The target is a glycosyltransferase family 2 protein from Riemerella anatipestifer.

Target sequence: MKSKKLSVIVPIYNAEKSLSKSLDSILSQNFKDFQLILINDGSTDNSIIICENYEKEYDNVKVVSQCNKGVSQARKVGVQNAEGDYITFIDSDDYLPHNNVFDIMNNSLDIESNSDLDILIGGGSKSSLLSVDEYLKKILLGNSAYTGPWAKWYKRKLFNDFVFDIPREIRVGEDFLMNIRLVKAREHIAIREIQTEVYTYVRNNSGSLTAGLKRTEDYEHMFYQELKKPVVHYEMKKTRVVY

Starting minibinder sequence: RKRTPAQRVRRREIDEIIDEVLEAAENGTEDEKREKLLVLGGALNFARRVDDDDHPSIPKAFRREAERLARALADDPDDPDAIRAMRALRRRAN

The two are predicted to dock like this:
């Protein structure tokens, strides 16, 4: 049947120049127990044709097209179409550095005999289990390995509507908001990092950010409102004193 | 140098979040302390991504020190030296 370990989600908007390299790096992985979900977010270039060619050539590729709604909504649609136990996000201008990335990540789920790992982080500072507090500390160090959605495998069950409830106008920091909401999705989040390089981020904003021209007072208020929203948990851990 | 309206909002929000961190450090539960530090981390991360080098809303030295002190408080929410230093940093922002 078609039960898969991993769902790979690629949000796509006007990526005709980079998309084939990204998809080839994914489809060349030696680990084959995955589905690849391509979310065409209203592209106006040849991206959709490239997507459709891959869907035709590969049984494990699915294309979903929508009008342009932004990356957060595209990721949401990707997760809604996912059947894998784990989710990973790969941006259409990035690629995997070699063919054993998925094997390394999959093998790292089991090293501590913890079959209930919620989040696996590649490219971390060391190989270790992390508490939520330790993850907060890593974020405050400013290392992008911890703040972005890339290079991570997330247990699919962590995702809910609140995780993706981010206004599309927020084009900078949406990844940070998503990760905060995921880390706080359950009372007992099991997080692991590994030191191994598992993702090639293509630097495409070494100049000014597009959002810089569209940042207004309203945009700043919106970001801080979203940042301050409380995250709904399951039950908080309680200690009962019994006399 | 004149800040844009967006930069003025960013500066005010970060100052207010630092005040909230300090309030939680004195009067908050452990959960409140952790929540305020997470909000501060997000605000500083956002500022680092969107501030430009020529016209930053937050001096880089201030941001880096705020990040360092927030990490110290994440390790020990009751660290009196970190709390005192964060309060001093907040006053320097004026």
């Amino acid at each position: 049947m078609k039960s898969k370990k991993l769902s790979v989600i690629v949000p796509i908007y006007n990526a005709e120049k980079s998309l084939s390299k990204s998809l080839d790096s994914i489809l060349s992985q030696n680990f084959k127990d995955f589905q690849l979900i391509l979310i065409n977010d209203g592209s106006t270039d040849n991206s959709i044709i490239i997507c459709e060619n891959y869907e035709k050539e590969y049984d494990n590729v699915k294309v979903v097209s929508q009008c342009n709604k932004g990356v957060s909504q595209a990721r949401k649609v990707g997760v809604q179409n996912a059947e894998g136990d784990y989710i990973t996000f790969i941006d259409s201008d990035d690629y995997l550095p070699h063919n054993n990335v998925f094997d390394i990540m999959n093998n790292s789920l089991d090293i501590e005999s913890n079959s209930d790992l919620d989040i696996l982080i590649g490219g971390g500072s060391k190989s270790s289990l992390l508490s939520v507090d330790e993850y907060l500390k890593k974020i405050l160090l400013g290392n992008s390995a911890y703040t972005g959605p890339w290079a991570k495998w997330y247990k699919r069950k962590l995702f809910n509507d609140f995780v993706f409830d981010i206004p599309r106008e927020i084009r900078v920091g949406e990844d940070f908001l998503m990760n905060i909401r995921l880390v706080k999705a359950r009372e007992h989040i099991a997080i692991r990092e590994i030191q191994t390089e598992v993702y090639t981020y293509v630097r495409n904003n070494s100049g000014s950010l597009t959002a810089g021209l569209k940042r207004t007072e309203d945009y700043e208020h919106m970001f801080y409102q979203e940042l301050k929203k409380p995250v709904v948990h399951y039950e908080m851990k309680k200690t009962r004193v019994v006399y | 140098r004149k800040r844009t309206p967006a930069q003025r909002v960013r500066r005010r929000e970060i100052d207010e979040i630092i005040d909230e961190v300090l309030e939680a450090a004195e009067n908050g539960t452990e959960d409140e302390k952790r929540e305020k530090l997470l909000v501060l981390g997000g605000a500083l991360n956002f500022a680092r991504r969107v501030d430009d080098d020529d016209h930053p809303s937050i001096p880089k030295a201030f941001r880096r020190e705020a990040e360092r002190l927030a990490r110290a408080l994440a390790d020990d929410p009751d660290d009196p030296d970190a709390i005192r230093a964060m309060r001093a940093l907040r006053r320097r922002a004026n």

All structures and outcomes here are computed predictions, and none has been confirmed by experiment.

The starting binder is the first reference for comparison. Its Arg34, in helix 2, forms a salt bridge with target Asp133, and its Asp75, in helix 3, forms one with target Lys137. What happens with p.Arg34Tyr and p.Asp75Glu?

Result: Predicted binding is about the same, and the reference stays. Glutamate preserves the bridge to target Lys137, while tyrosine finds no lasting partner, suggesting that the other bridge is dispensable here.

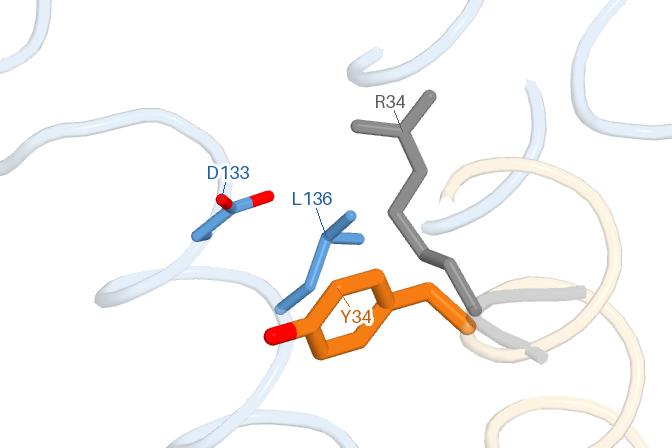
Binder p.Arg34Tyr, with the old side chain gray, the new one orange, and target Asp133 and Leu136 blue. Each close-up shows one of several predicted models, with close polar atoms joined by dashes; some don't hold up in repeat predictions, and the text doesn't count them.

Binder Ala6, in helix 1, rests against target Thr216 and Glu220, and binder Leu38, in helix 2, against target Leu136 and Ile180. How do p.Ala6Glu and p.Leu38Val fare?

Result: The pair is expected to make little difference and is not kept. Both new side chains retain the old partners, which may explain the tolerance.

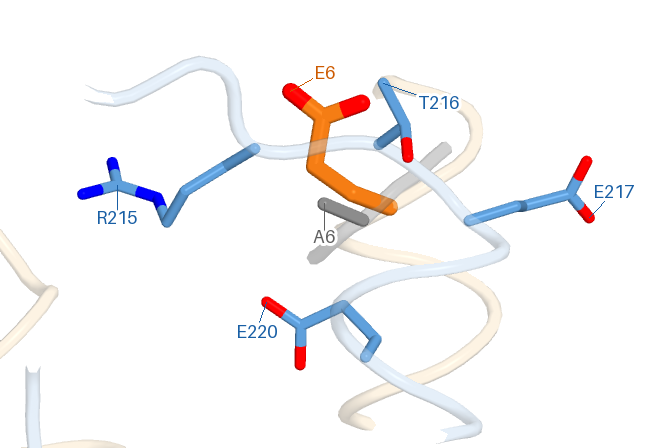
Binder p.Ala6Glu beside target Arg215, Thr216, Glu217 and Glu220.

Binder Phe46, in helix 2, sits among target Val172, Tyr219, Glu220, Phe223 and Tyr224, while binder Ser57, in a loop, has no stable contact. What do p.Phe46Tyr and p.Ser57Ala do?

Result: This design is a better predicted binder and becomes the reference. Tyrosine keeps most of the ring's packing and adds a hydrogen bond to target Glu220, while binder Leu37 now meets target Leu136. The bond is a plausible cause, though the two mutations are not tested separately.

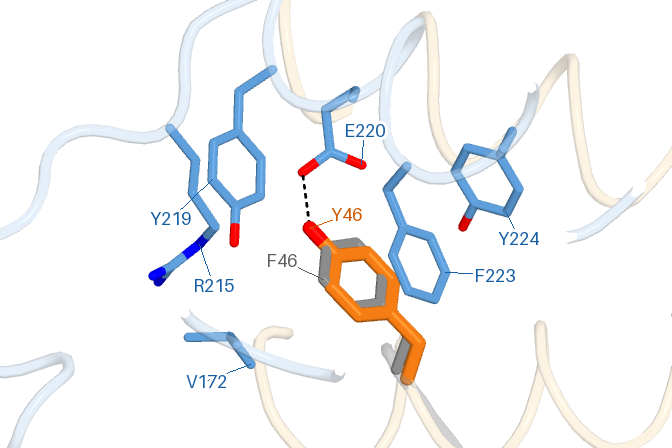
Binder p.Phe46Tyr among target Val172, Tyr219, Glu220, Phe223 and Tyr224.

Binder Arg10, in helix 1, pairs with target Glu220, touches Tyr224 and lies near the like-charged Arg215. Binder Arg48, in helix 2, grazes target Leu141 and Gly142. What follows from p.Arg10Gly and p.Arg48Tyr?

Result: The mutations are expected to hurt greatly and are dropped. The binder can no longer be placed reliably, so its contacts are unknown. Glycine cannot form the salt bridge and may loosen the helix, but the tyrosine could also contribute.

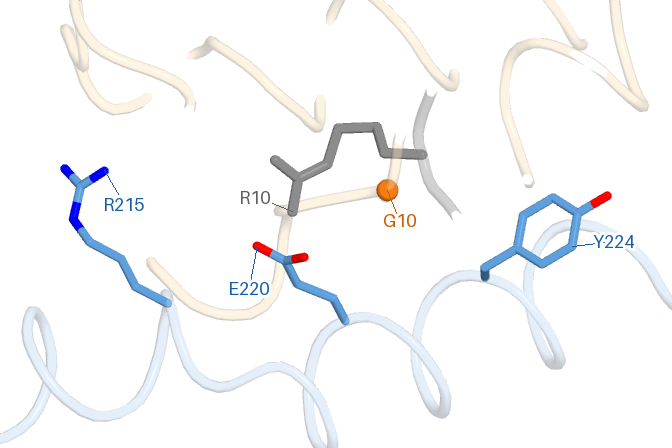
Binder p.Arg10Gly with target Arg215, Glu220 and Tyr224.

Binder Glu13, in helix 1, touches target Tyr224 and pairs with Lys228, while binder Tyr46 combines ring packing with its bond to target Glu220. How does a design with p.Glu13Met and p.Tyr46His compare?

Result: Predicted binding is essentially unchanged, so the reference stands. Histidine still bonds to target Glu220 and meets Phe223 and Tyr224. Methionine keeps the packing but loses the bridge to target Lys228, which binder Glu20 takes up, perhaps in compensation.

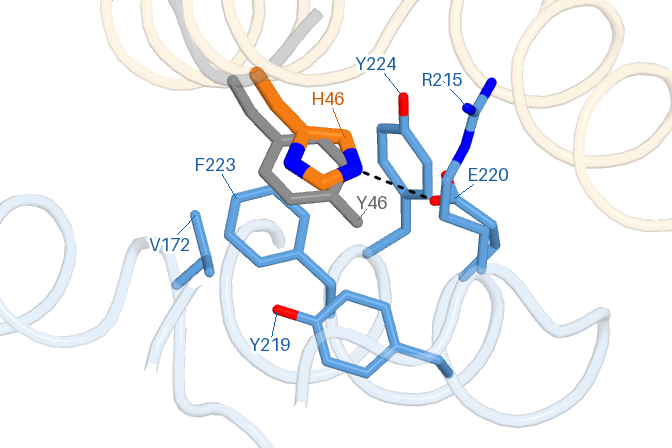
Binder p.Tyr46His with target Val172, Glu220, Phe223 and Tyr224.

Binder Arg10 and Tyr46 both engage target Glu220 and Tyr224, from different helices. What is the effect of p.Arg10Gly with p.Tyr46Asp?

Result: The design is a much poorer predicted binder, with no dependable placement, and is set aside. Aspartate removes the ring and would put negative charge near target Glu220. That seems unfavorable, but the glycine has already appeared in one large loss, so the blame cannot be assigned.

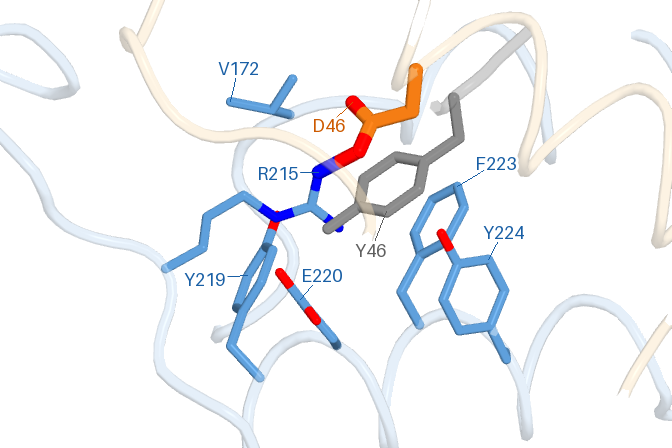
Binder p.Tyr46Asp with target Val172, Arg215, Glu220 and Phe223.

In the reference, binder Leu38 lies against target Leu136 and Lys184, and binder Arg48 only brushes target Leu141 and Gly142. What comes of p.Leu38Val and p.Arg48Leu?

Result: This pair is expected to hurt and is not kept. Valine touches target Leu136 and Ile180, the new leucine has no steady partner, and binder Ala6, Arg10 and Leu37 each lose some packing. Since the valine was tolerated earlier, suspicion falls on losing binder Arg48, although the background differs.

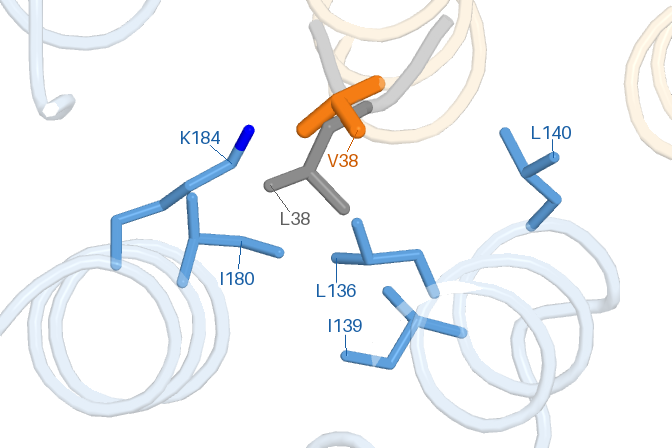
Binder p.Leu38Val near target Leu136, Ile180 and Lys184.

Binder Glu16, in helix 1, forms a salt bridge with target Lys228, and binder Arg71, in helix 3, lies along target Lys137, Leu140 and Leu141. Where do p.Glu16Met and p.Arg71Ala lead?

Result: They are expected to help, and both enter the reference. Methionine hardly reaches target Lys228, while alanine still touches target Lys137 and Leu141. The contacts, mostly losses, do not explain the gain. Removing a positive charge beside target Lys137 is one possibility.

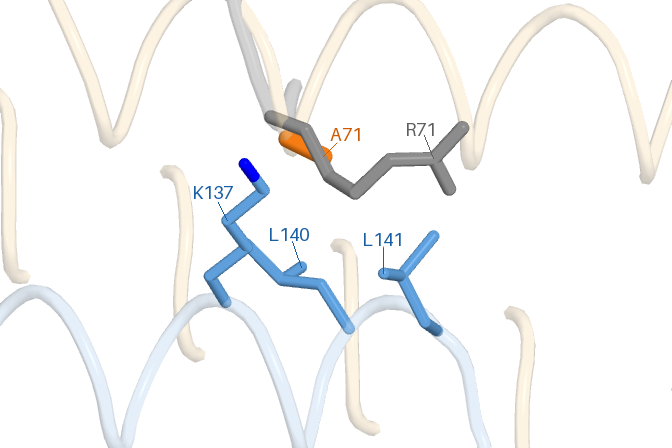
Binder p.Arg71Ala beside target Lys137, Leu140 and Leu141.

Binder Tyr46 nestles against target Val172, Glu220 and nearby aromatic rings. One helical turn along, binder Arg49 touches target Val172 and pairs with Asp175. What about p.Tyr46Val and p.Arg49Asn?

Result: Predicted binding is far poorer, and neither mutation is kept. No trustworthy arrangement of the complex emerges. Valine probably cannot fill the ring's space, and asparagine lacks the charge for a salt bridge, so either could be responsible.

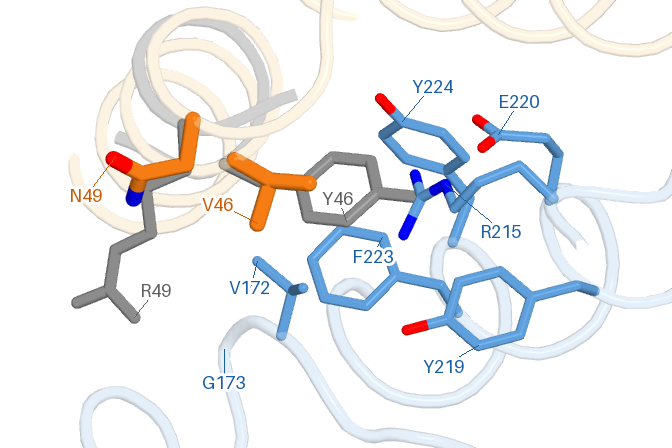
Binder p.Tyr46Val and p.Arg49Asn with target Val172, Gly173, Glu220 and Phe223.

Binder Asn45, in helix 2, leans on target Phe176, whereas binder Glu65, in helix 3, has no regular target partner. Do p.Asn45Val and p.Glu65Arg change anything?

Result: The design is a comparable predicted binder, leaving the reference in place. Valine still meets target Phe176 and the new arginine stays unengaged. Small contact shifts elsewhere appear to bring no net benefit.

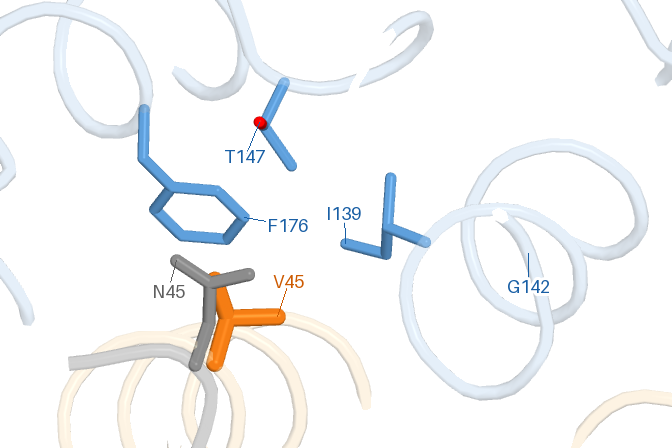
Binder p.Asn45Val near target Ile139, Gly142, Thr147 and Phe176.

Binder Arg48 skims target Leu140, Leu141 and Gly142, while binder Arg49 holds target Val172 and Asp175. How do p.Arg48Leu and p.Arg49Ser play out?

Result: They are expected to hurt badly and are discarded. Leucine makes no lasting contact, and serine loses the bridge to target Asp175 and scarcely reaches Val172. The loss is larger than in the earlier design with p.Arg48Leu, hinting that this bridge matters.

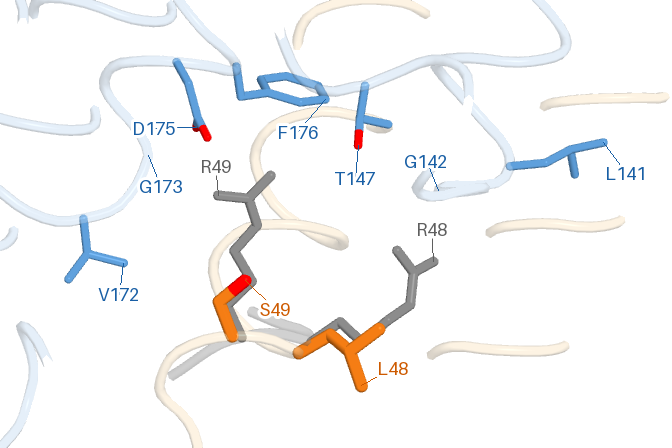
Binder p.Arg49Ser and p.Arg48Leu with target Leu141, Gly142, Val172 and Asp175.

Binder Arg34 pairs with target Asp133 and touches Leu136, and binder Ala70, in helix 3, sits against target Leu140. What happens with p.Arg34Val and p.Ala70His?

Result: This is a far poorer predicted binder, without a reliable bound position, and the reference holds. An earlier design lost the same bridge at no clear cost, so likelier causes are histidine crowding target Leu140 or the branched valine suiting its helix poorly.

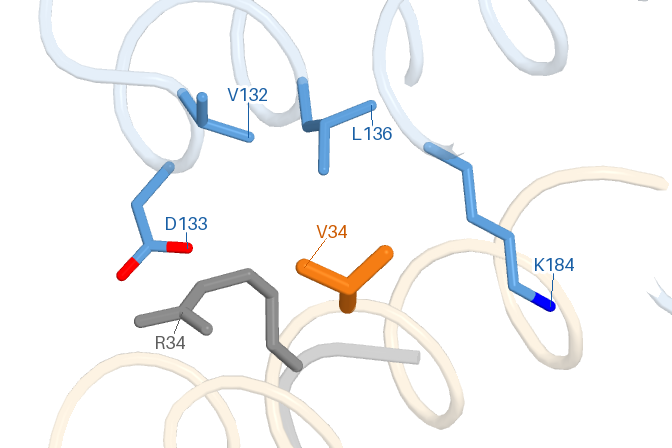
Binder p.Arg34Val with target Val132, Asp133, Leu136 and Lys184.

Binder Arg10 bridges to target Glu220, and binder Val50, in helix 2, contacts target Val172 and Arg215. What do p.Arg10Ala and p.Val50Tyr bring?

Result: The design is a poorer predicted binder and is not adopted. Tyrosine adds contact with target Thr210 and a backbone hydrogen bond with Arg215. Alanine touches target Tyr224 but gives up the salt bridge, and binder Arg49 slips off target Val172. These losses may outweigh the additions.

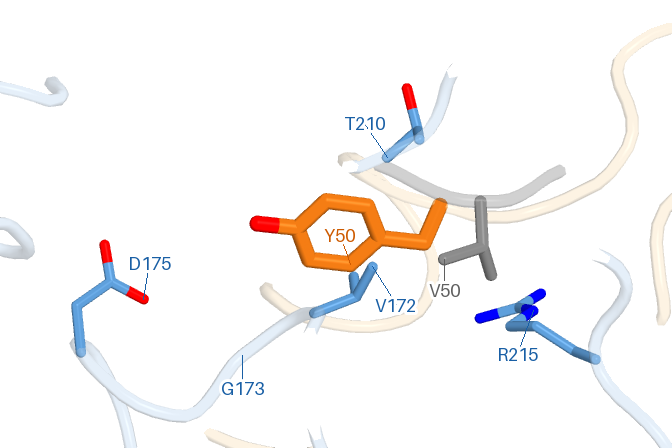
Binder p.Val50Tyr near target Val172, Thr210 and Arg215.

Binder Val9, in helix 1, fits against target Glu217, Glu220 and His221, while binder Ile83, in helix 4, has no persistent target contact. How do p.Val9Ala and p.Ile83Lys turn out?

Result: They are expected to hurt severely and are left behind. Alanine reaches only target Glu217, which also gains a salt bridge from binder Arg12. Thinner packing may explain the loss, though lysine could also disturb the binder's own fold.

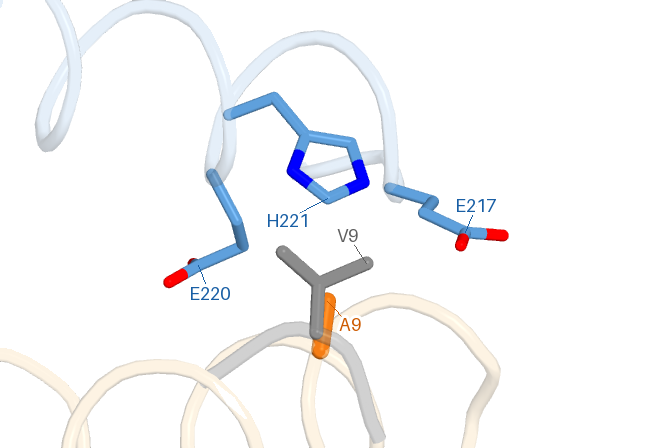
Binder p.Val9Ala beside target Glu217, Glu220 and His221.

Binder Glu13 contacts target Tyr224 and Lys228, and binder Tyr46 bonds to target Glu220 amid Val172, Tyr219, Phe223 and Tyr224. What is the effect of p.Glu13Asp and p.Tyr46Ala?

Result: The design is a much poorer predicted binder and is dropped, its placement too uncertain to read. Aspartate shortens the acid's reach, which may matter. Every design lacking a ring at binder position 46 has also lost heavily, although always alongside a second mutation.

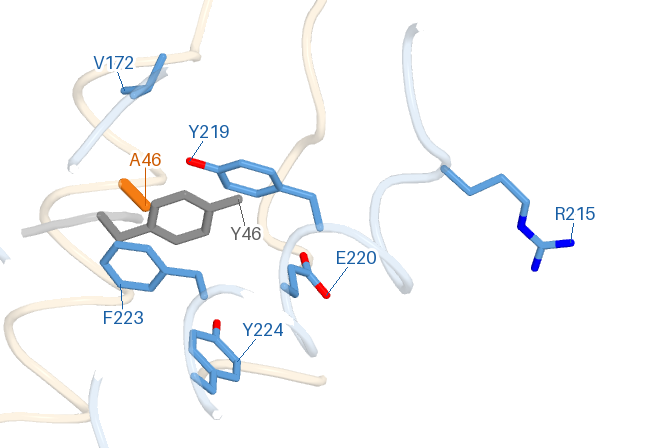
Binder p.Tyr46Ala among target Val172, Tyr219, Glu220, Phe223 and Tyr224.

Binder Gly42, in helix 2, makes only glancing contact with target Phe176, Phe223 and Leu227. A turn away, binder Tyr46 has its ring packing and its bond to target Glu220. What follows from p.Gly42Phe and p.Tyr46Phe?

Result: The pair is expected to help, and the design becomes the reference. Binder Phe42 packs against target Ile139, Thr147, Phe176, Asn179, Ile180 and Leu227. Binder Phe46 loses the hydrogen bond and now meets target Val172, Gly173, Phe176 and Phe223. Filling a largely nonpolar space that glycine left open probably outweighs the lost bond, though neither mutation is tested alone.

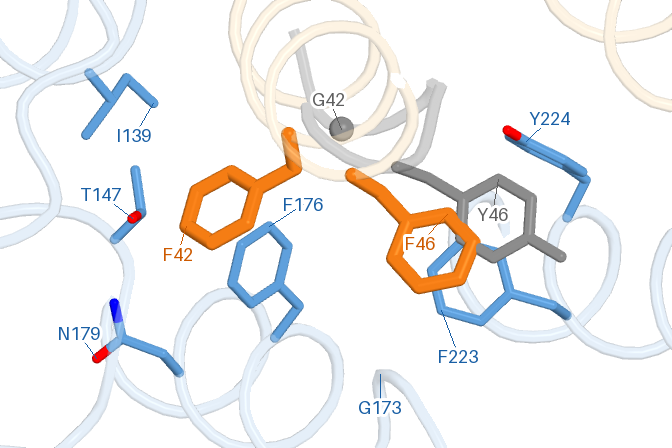
Binder p.Tyr46Phe and p.Gly42Phe with target Ile139, Thr147, Phe176, Asn179 and Phe223.

This last reference is the best design overall and a far better predicted binder than the start, with a confidently modelled interface. It carries p.Glu16Met, p.Gly42Phe, p.Ser57Ala and p.Arg71Ala, and position 46 is back to phenylalanine.

Final sequence: RKRTPAQRVRRREIDMIIDEVLEAAENGTEDEKREKLLVLGFALNFARRVDDDDHPAIPKAFRREAERLAAALADDPDDPDAIRAMRALRRRAN

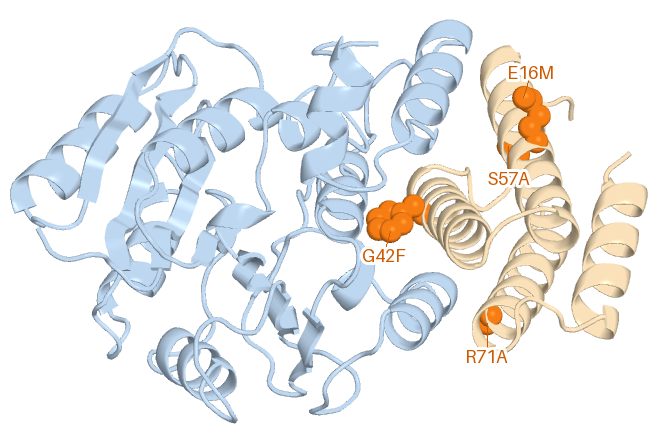
The whole final complex, with the target pale blue, the binder pale orange and side chains that differ from the start as orange spheres.

For this target, the predictions favor a nonpolar core on binder helix 2. Phenylalanine at position 42 fills the space by target Phe176 and Ile180, and position 46 calls for a ring, whether phenylalanine, tyrosine or histidine, against target Phe223. Binder Leu38 and Val39 extend this surface toward target Leu136 and Leu227.

Around the core, the predictions favor keeping binder Arg49 opposite target Asp175, binder Arg10 opposite target Glu220, and binder Val9 against target His221. Binder Arg48 also seems worth keeping despite its light contacts. On binder helix 3, small residues at positions 70 and 71 suit the surface around target Leu140. The salt bridges from binder positions 13, 16 and 34 appear more negotiable.

The predictions disfavor designs with a small or acidic residue at binder position 46, shortened side chains at 9, 10 or 49, or added bulk at 70. Because the mutations come in pairs, these warnings are inferences, best supported where the pattern recurs, as at binder positions 10, 46 and 49.